User: The target is a DUF4254 domain-containing protein from Nocardia, possibly just one domain of it, and the binder is a nanobody.

Target: MEQCVSHYPATRSGSLPDCYAVLAAFRADDSDRQVVHYVLRCARVLARLHRIRLVRAESDRVDERRTELVDAVDHWIRTHVPAPPRACAPDIRPGVAVDQLAAAYVHAESVLNAEHTRDELHHAWSRVGYLAAQWSDLVTAVVQGQPAPPRTV

Starting nanobody: QVQLQQSGGGLVQAGGSLRLSCAASGRTSNYDLLGWFRQAPGKEREFVGGIDWLSGSTTYADSVRGRFTISRDDAKATVYLQMNSLKPEDTAVYYCATGDLSALLDDISDYDIWGQGTQVTVSS

Here is the predicted structure of the unmutated complex.
């Protein structure tokens, strides 16, 4: 798994959680832990929704709720994360990024818990690593924006 | 753990209004849905309406849409069910519910923590 550049959201300063915090929020075995950051709370529920999709085929209502949470993450970031001096739009909406990472994580979790080949496990976790790096790049874009252009004079 | 305490029921004439309250205590951070259900005598418990605490989205059963409204007070960890234009067929015991595995507002199987129930009686 590619190592992410992280923020340490020990406080609620409006910063976004790093990919390690998001991945930790997906874990099934820590349901009693209080998760305080809004994006992490949504991430945990998105992972639960993807696990339910594995069991309940054809659940339009699960997907409807996923869409609502994706939109809620985007709205929260727009209203609570200060715009950087040189704002830029990331290539992917933050809520979509968290949802895709949740789906990949839950898939990799299900592969690990079933009979699998080494290649199947490697591919599943490689996708998680790619999407975690995507989240890290998105956090940089949203929080820091674009660097100032070089001076020509 | 999480406990739900209900209040606000009673007897009201048709066309009247009541507001039910559901106050959560204990560990609430893991419970992201609150649903309202009701059970009339001799009938199965049915979904009335619900709120997703994270997104703020609400959903209502067709039989109550436009008459019932869900609102919340985050500081008090309380959700309200405002019931307007009440009809005799709204007579039931009303329950609020939540669950730590809950993913759907209207699926009763997703709720495992229940309030004690509040009688609502609508006279004609």
């Amino acid at each position: 798994m590619e190592q992410c550049v992280s923020h340490y959201p020990a406080t609620r300063s409006g910063s976004l959680p790093d990919c390690y915090a998001v991945l930790a929020a997906f874990r099934a075995d820590d349901s009693d832990r209080q998760v305080v950051h809004y994006v992490l709370r949504c991430a945990r529920v998105l992972a639960r929704l993807h696990r339910i999709r594995l069991v309940r085929a054809e659940s339009d209502r699960v997907d409807e709720r996923r869409t609502e949470l994706v939109d809620a993450v985007d709205h929260w970031i727009r209203t609570h994360v200060p715009a950087p001096p040189r704002a830029c739009a990331p290539d992917i909406r933050p809520g979509v990024a968290v949802d895709q990472l949740a789906a990949a994580y839950v898939h990799a979790e299900s592969v690990l818990n079933a009979e699998h080949t080494r290649d199947e496990l490697h591919h599943a976790w490689s996708r998680v690593g790619y999407l975690a790096a995507q989240w890290s790049d998105l956090v940089t874009a949203v929080v820091q924006g674009q660097p100032a252009p070089p001076r020509t004079v | 753990q999480v406990q739900l305490q209900q209040s606000g029921g009673g007897l009201v004439q048709a066309g009247g209004s009541l507001r039910l309250s559901c106050a959560a205590s204990g560990r609430t951070s893991n419970y992201d849905l609150l649903g309202w259900f009701r059970q009339a005598p001799g009938k199965e418990r049915e979904f009335v309406g619900g709120i997703d605490w994270l997104s703020g989205s609400t959903t209502y059963a067709d039989s109550v849409r436009g008459r019932f409204t869900i609102s919340r007070d985050d500081a008090k960890a309380t959700v309200y069910l405002q019931m307007n234009s009440l009809k005799p067929e709204d007579t039931a015991v009303y329950y609020c519910a939540t669950g730590d595995l809950s993913a759907l507002l209207d699926d009763i199987s997703d709720y495992d923590i229940w309030g004690q129930g509040t009688q609502v009686t609508v006279s004609s």

What is the site like?

Expert: It is mostly helical and rich in arginine. Target R41, R44, R48, R61 and R65 lie among Y38, V45, L49, V62 and L69, with E68 adding a negative charge and a loop contributing S31, R33, Q34 and V35. Numbering is sequential along each chain, with no antibody scheme. All structures and effects on binding here are computed estimates, not measurements.

User: What does S55Y do to the nanobody?

Expert: S55, in CDR2, rests against target E68. The mutation is predicted to be strongly deleterious. The mutant has no reliable pose, so crowding by the large ring is only a guess.

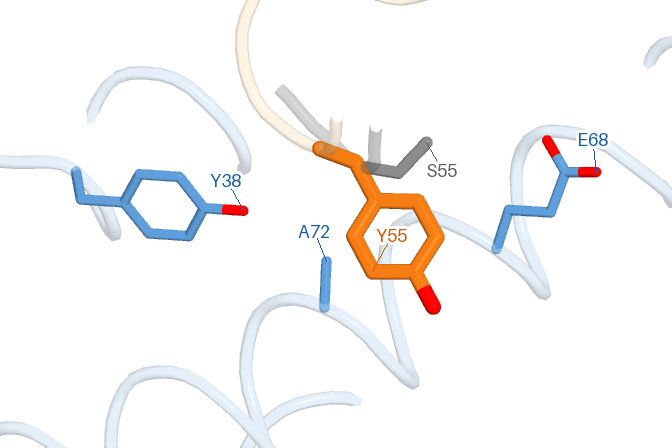
S55Y is overlaid on the earlier pose near target Y38, E68 and A72, with the old side chain gray, the new one orange and target residues blue. These views use one predicted model apiece and draw its polar contacts as dashes; the text follows the consensus of the predictions, so the two can differ.

User: What about S29F, N30E and D107E together?

Expert: In CDR1, S29 touches target Q34, N30 hydrogen-bonds to the target S31 backbone, and both hydrogen-bond to target R44, S29 through its backbone. D107, in CDR3, pairs with target R56. The combination is expected to reduce affinity greatly. No trustworthy pose emerges, and no single mutation can be blamed.

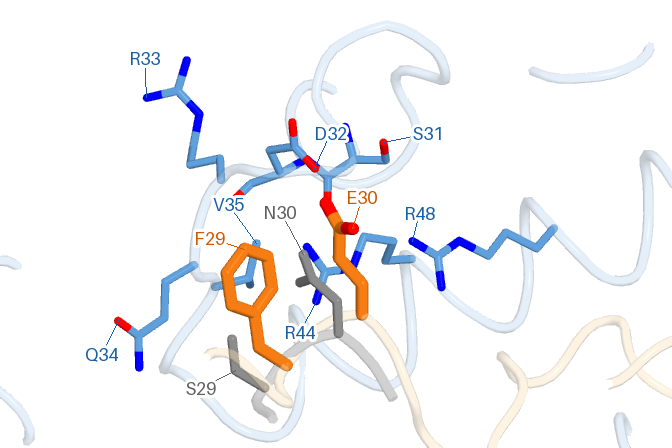
N30E and S29F are overlaid on the earlier pose near target S31, Q34 and R44.

User: And D32W?

Expert: Binder D32, in CDR1, forms a salt bridge with target R41 and touches V45. Tryptophan is predicted to be highly deleterious. Its placement is uncertain, but it plausibly sacrifices a useful charge pair while adding bulk.

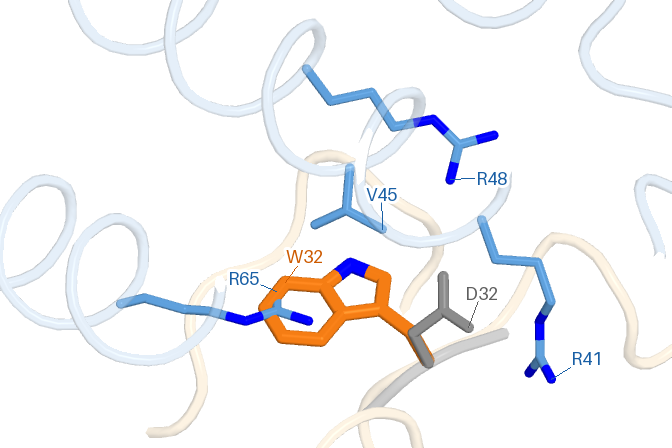
D32W is overlaid on the earlier pose near target R41, V45, R48 and R65.

User: How does S55V fare?

Expert: Replacing this serine beside target E68 with valine is expected to enhance affinity, and the mutant becomes the current lead. V55 touches both target E68 and L69. Binder L101 and L104 gain contacts with target V45 and L49, respectively, although CDR1 loses some hydrogen bonds. A compact nonpolar group probably suits the surface by target L69.

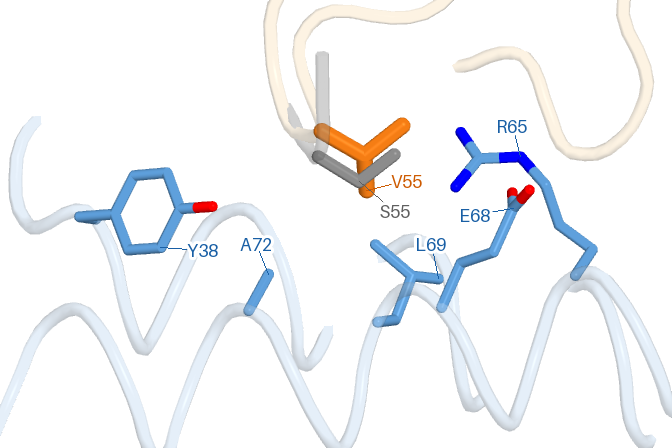
S55V is shown with target E68, L69 and A72.

User: What if D110W is added to that?

Expert: D110, in CDR3, forms a salt bridge with target R48. The mutation is predicted to be deleterious and is not kept. W110 lies against target I52 and R56, while binder L101 leaves target R44 and V45. The ring's contacts apparently fail to repay the lost charge pair and packing.

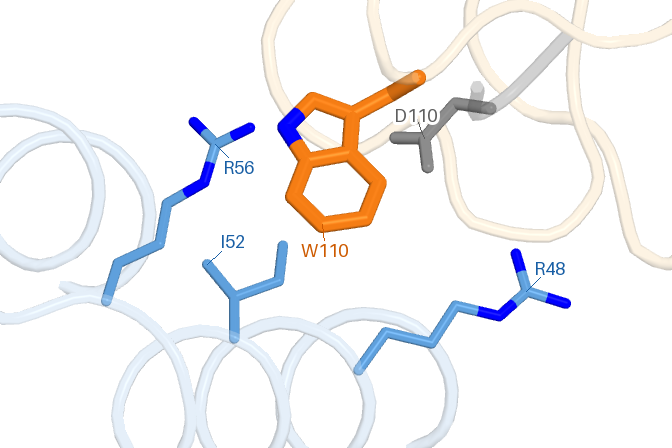
D110W is shown with target R48, I52 and R56.

User: What happens with L54R?

Expert: L54, in CDR2, sits against target Y38, R41 and L69, with a backbone hydrogen bond to Y38. Arginine is expected to reduce affinity. The pose shifts, and R54 still touches target Y38 but loses the hydrogen bond. It also lies near target R41, suggesting repulsion between positive charges.

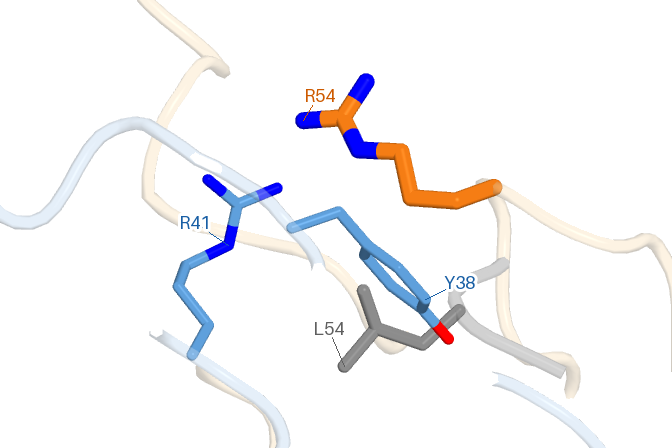
L54R is shown near target Y38 and R41, with the old binder overlaid on the new pose.

User: And D100I?

Expert: D100, in CDR3, forms a salt bridge with target R44. The mutation is predicted to be neutral, so the current lead stays. I100 touches target S31 instead, and binder L104 loses contact with target L49. This particular salt bridge seems replaceable.

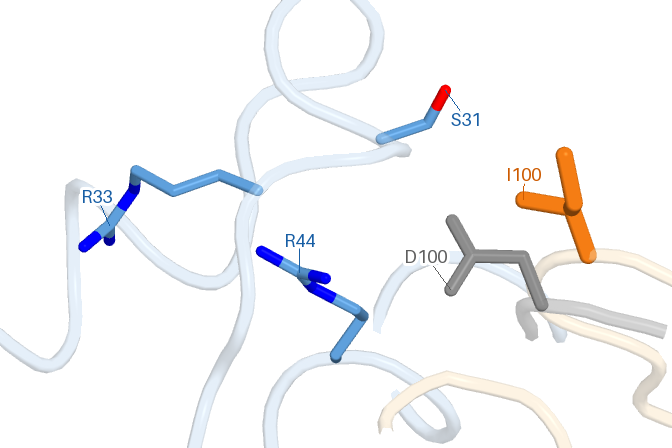
D100I is shown with target S31, R33 and R44.

User: What about N30D, V55L and D107N?

Expert: In the current lead, N30 only grazes target Q34 and R41, V55 contacts target E68 and L69, and D107 pairs with target R56. This mutant is expected to reduce affinity sharply. D30 remains peripheral, L55 keeps only target E68, and N107 scarcely reaches target R56. Lost packing or the lost charge pair could contribute, but the effects cannot be separated.

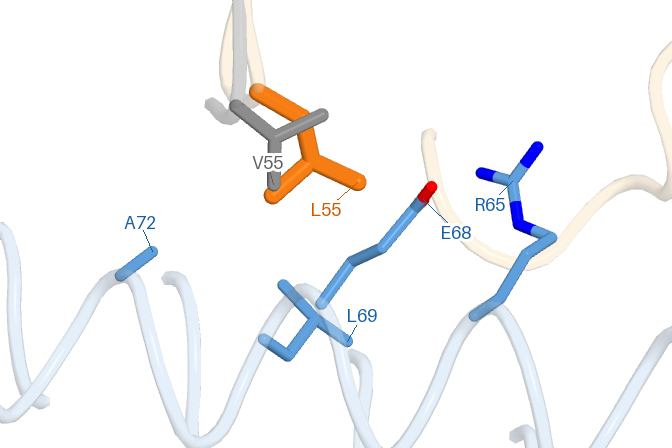
V55L is shown with target R65, E68, L69 and A72.

User: How do S102V, A103V and L104F fare?

Expert: All are in CDR3. S102 skims the target, A103 touches target R48 and L49 with a backbone hydrogen bond to R65, and L104 touches target L49. Together they are predicted to be beneficial, and all three join S55V in the current lead. V102 makes no stable contact, V103 adds target V45, and F104 spreads across target L49, R61, V62 and R65. Fuller coverage of this helical surface is the likely reason, though no mutation earns the credit alone.

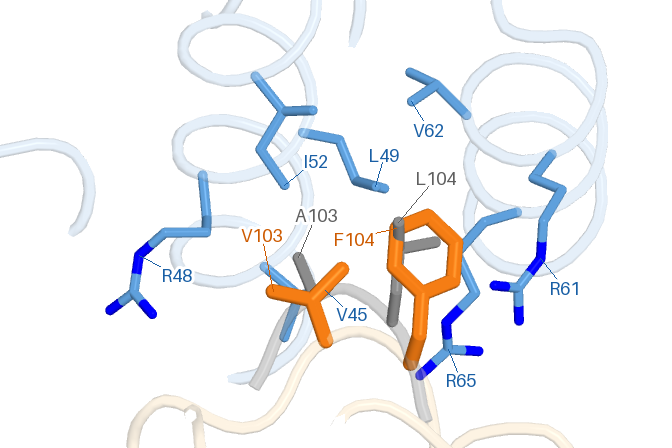
L104F and A103V are shown with target V45, R48, L49, R61, V62 and R65.

User: What do L54I, D100E and L101A do?

Expert: Binder L54 now contacts target Y38 and L69, D100 pairs with target R44, and L101 leans on target R48. Affinity is expected to stay about the same, and the mutant is not kept. I54 retains its packing and backbone hydrogen bond with target Y38, the E100 backbone bonds to target R44 and R48, and A101 hardly reaches R48. The hydrogen bonds may offset the reduced packing.

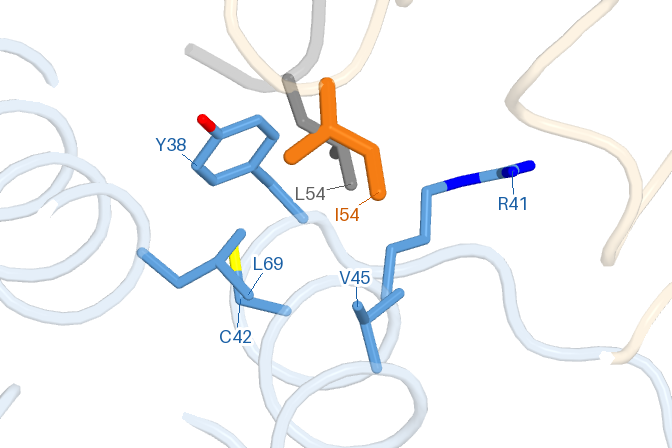
L54I is shown with target Y38, R41 and L69.

User: And D52L?

Expert: Binder D52, in CDR2, forms a salt bridge with target R65 but sits near the negatively charged target E68. Leucine is predicted to be neutral, leaving the current lead in place. L52 makes little contact with either, and the pose shifts: binder L54 reaches target H75 and W76, while CDR1 loses hydrogen bonds to the target loop. Removing an attraction and a repulsion together may roughly cancel out.

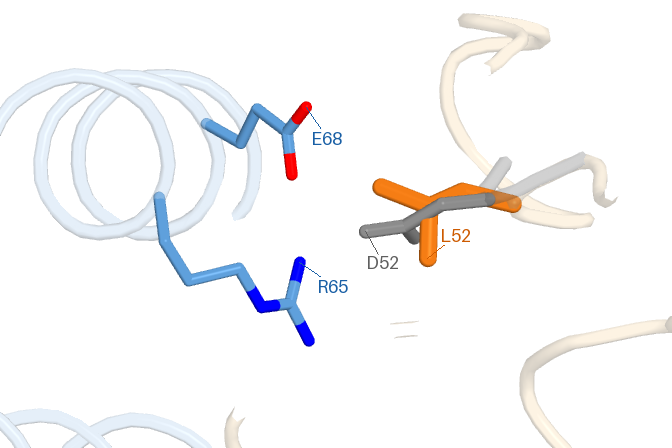
D52L is shown near target R65 and E68, with the old binder overlaid on the new pose.

User: What about L54F?

Expert: Binder L54 touches target Y38 and L69, and its backbone bonds to Y38. Phenylalanine is expected to reduce affinity. F54 lies against target Y38 and R41 without that bond, and binder S29 and N30 lose their hydrogen bonds to the target loop. The rigid ring may fit less readily than a branched aliphatic chain.

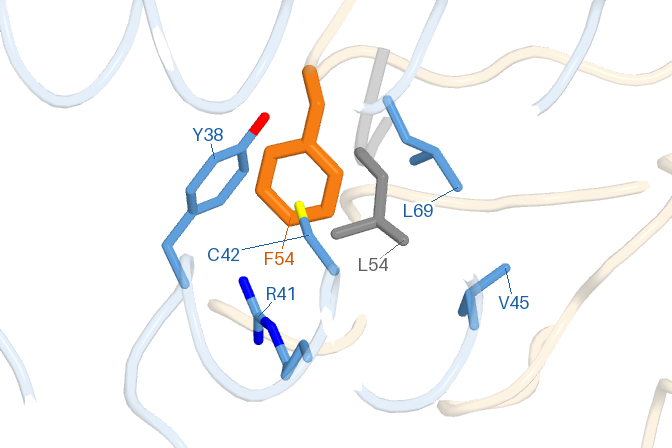
L54F is shown with target Y38, R41, C42 and L69.

User: How about D32G, L33T and L54H?

Expert: Binder D32 pairs with target R41, L33 in CDR1 just brushes target R65, and L54 rests on target Y38 and L69. The set is predicted to be deleterious. In a shifted pose, G32 loses the salt bridge, T33 has no lasting contact, and H54 touches target Y38 and R41 while keeping the backbone bond. The missing charge pair is a plausible cause, consistent with D32W, but the other mutations may contribute.

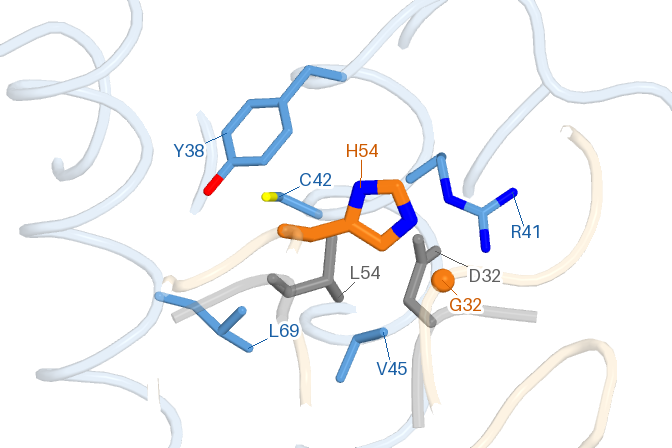
L54H and D32G are shown with target Y38, R41 and V45.

User: What happens when L54F comes with D100P and D106E?

Expert: Besides the L54 contacts with target Y38 and L69, this involves two CDR3 salt bridges, D100 to target R44 and D106 to target R61. The mutant is expected to reduce affinity substantially. F54 keeps the backbone bond and fits against target Y38, R41, C42, V45 and L69. P100 and E106 make almost no contact, though binder D107 picks up target R61. The contacts do not readily explain so large a drop; proline might distort CDR3.

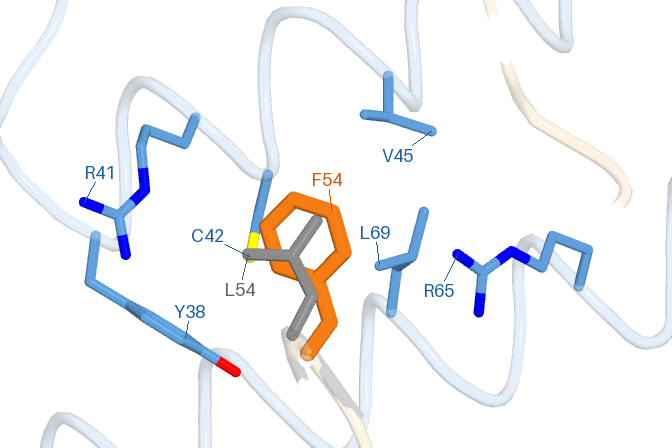
L54F is shown with target Y38, R41, C42, V45 and L69.

User: And V103F?

Expert: Binder V103 nestles among target V45, R48 and L49, with its backbone bonded to R65. The mutation is predicted to be severely deleterious. F103 keeps that bond and trades target V45 for I52, while binder L101 loses target R48 and F104 loses target L49. The ring is probably too large and displaces its neighbors.

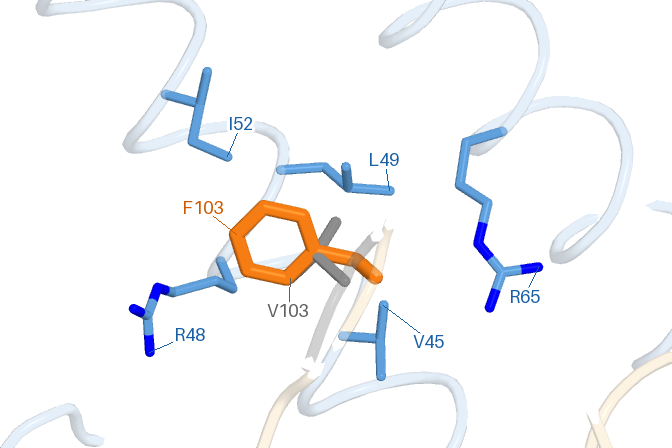
V103F is shown with target V45, R48, L49, I52 and R65.

User: What does L33W do?

Expert: Binder L33 makes only glancing contact with target R65. Tryptophan is expected to enhance affinity and is carried into the current lead. W33 reaches target V45, binder L54 gains target R41 and C42 while losing L69, and binder L101 gains target R44. Binder V103 gives up target V45. The large ring likely fills space that leucine leaves open.

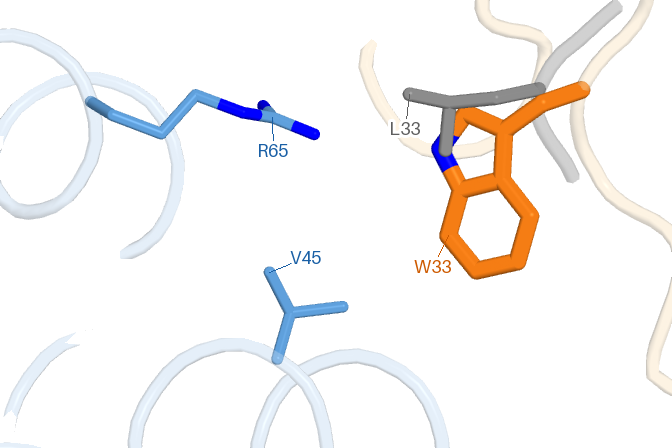
L33W is shown with target V45 and R65.

User: What about S29N?

Expert: Binder S29 now hydrogen-bonds to target Q34. The mutation is predicted to be neutral and is not kept. N29 rests against Q34 instead, suggesting that the hydrogen bond itself matters little.

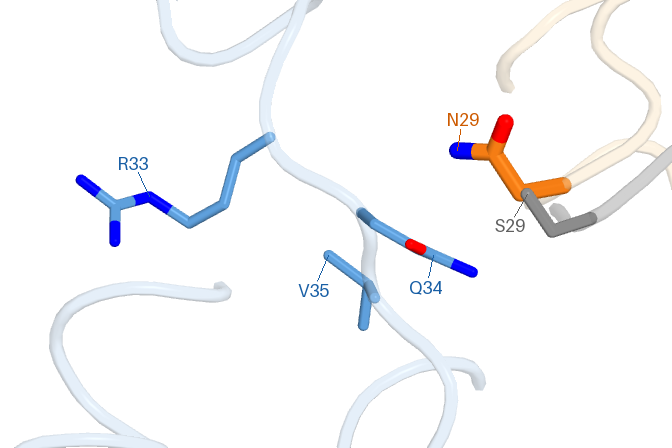
S29N is shown with target R33, Q34 and V35.

User: Which design is best overall?

Expert: It is the one carrying L33W, S55V, S102V, A103V and L104F, which together are expected to enhance affinity greatly over the start.

Its sequence is: QVQLQQSGGGLVQAGGSLRLSCAASGRTSNYDWLGWFRQAPGKEREFVGGIDWLVGSTTYADSVRGRFTISRDDAKATVYLQMNSLKPEDTAVYYCATGDLVVFLDDISDYDIWGQGTQVTVSS

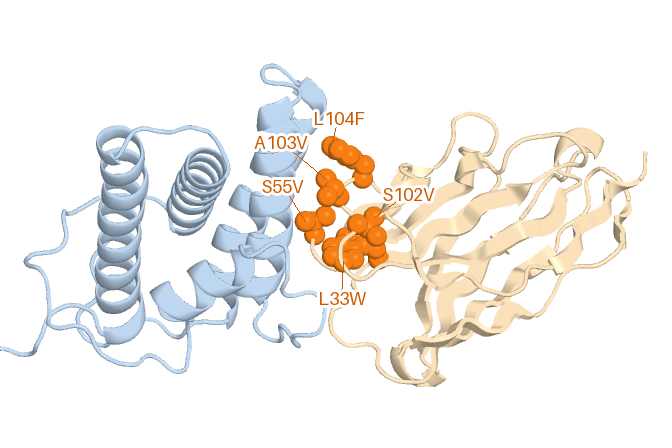
The whole final complex is shown with the target pale blue, the binder pale orange and the side chains that differ from the start as orange spheres.

User: What does this target want from a binder?

Expert: The predictions favor well-fitted nonpolar side chains on the helices, with acidic partners for selected arginines. Binder W33 covers target V45, L54 sits on target Y38, R41 and C42, and a compact V55 meets target E68. In CDR3, L101 lies along target R44, V45 and R48. Beside it, a small V103 meets target R48, L49 and I52, and an aromatic F104 covers target R61, V62 and R65, a pair favored as a group with V102.

Among the binder's charges, the predictions favor keeping D32 opposite target R41, and D110 over tryptophan. D106, opposite target R61, and D107 may also matter, though that evidence comes only from combined mutations. D52 and D100 each tolerate an aliphatic replacement. Small polar residues at binder positions 29 and 30 meet the target loop.

The predictions argue against aromatic rings at binder positions 32, 54, 55 and 103, and against a positive charge at 54 beside target R41. Extra bulk appears to help only where there is room, as at binder position 33 and possibly 104.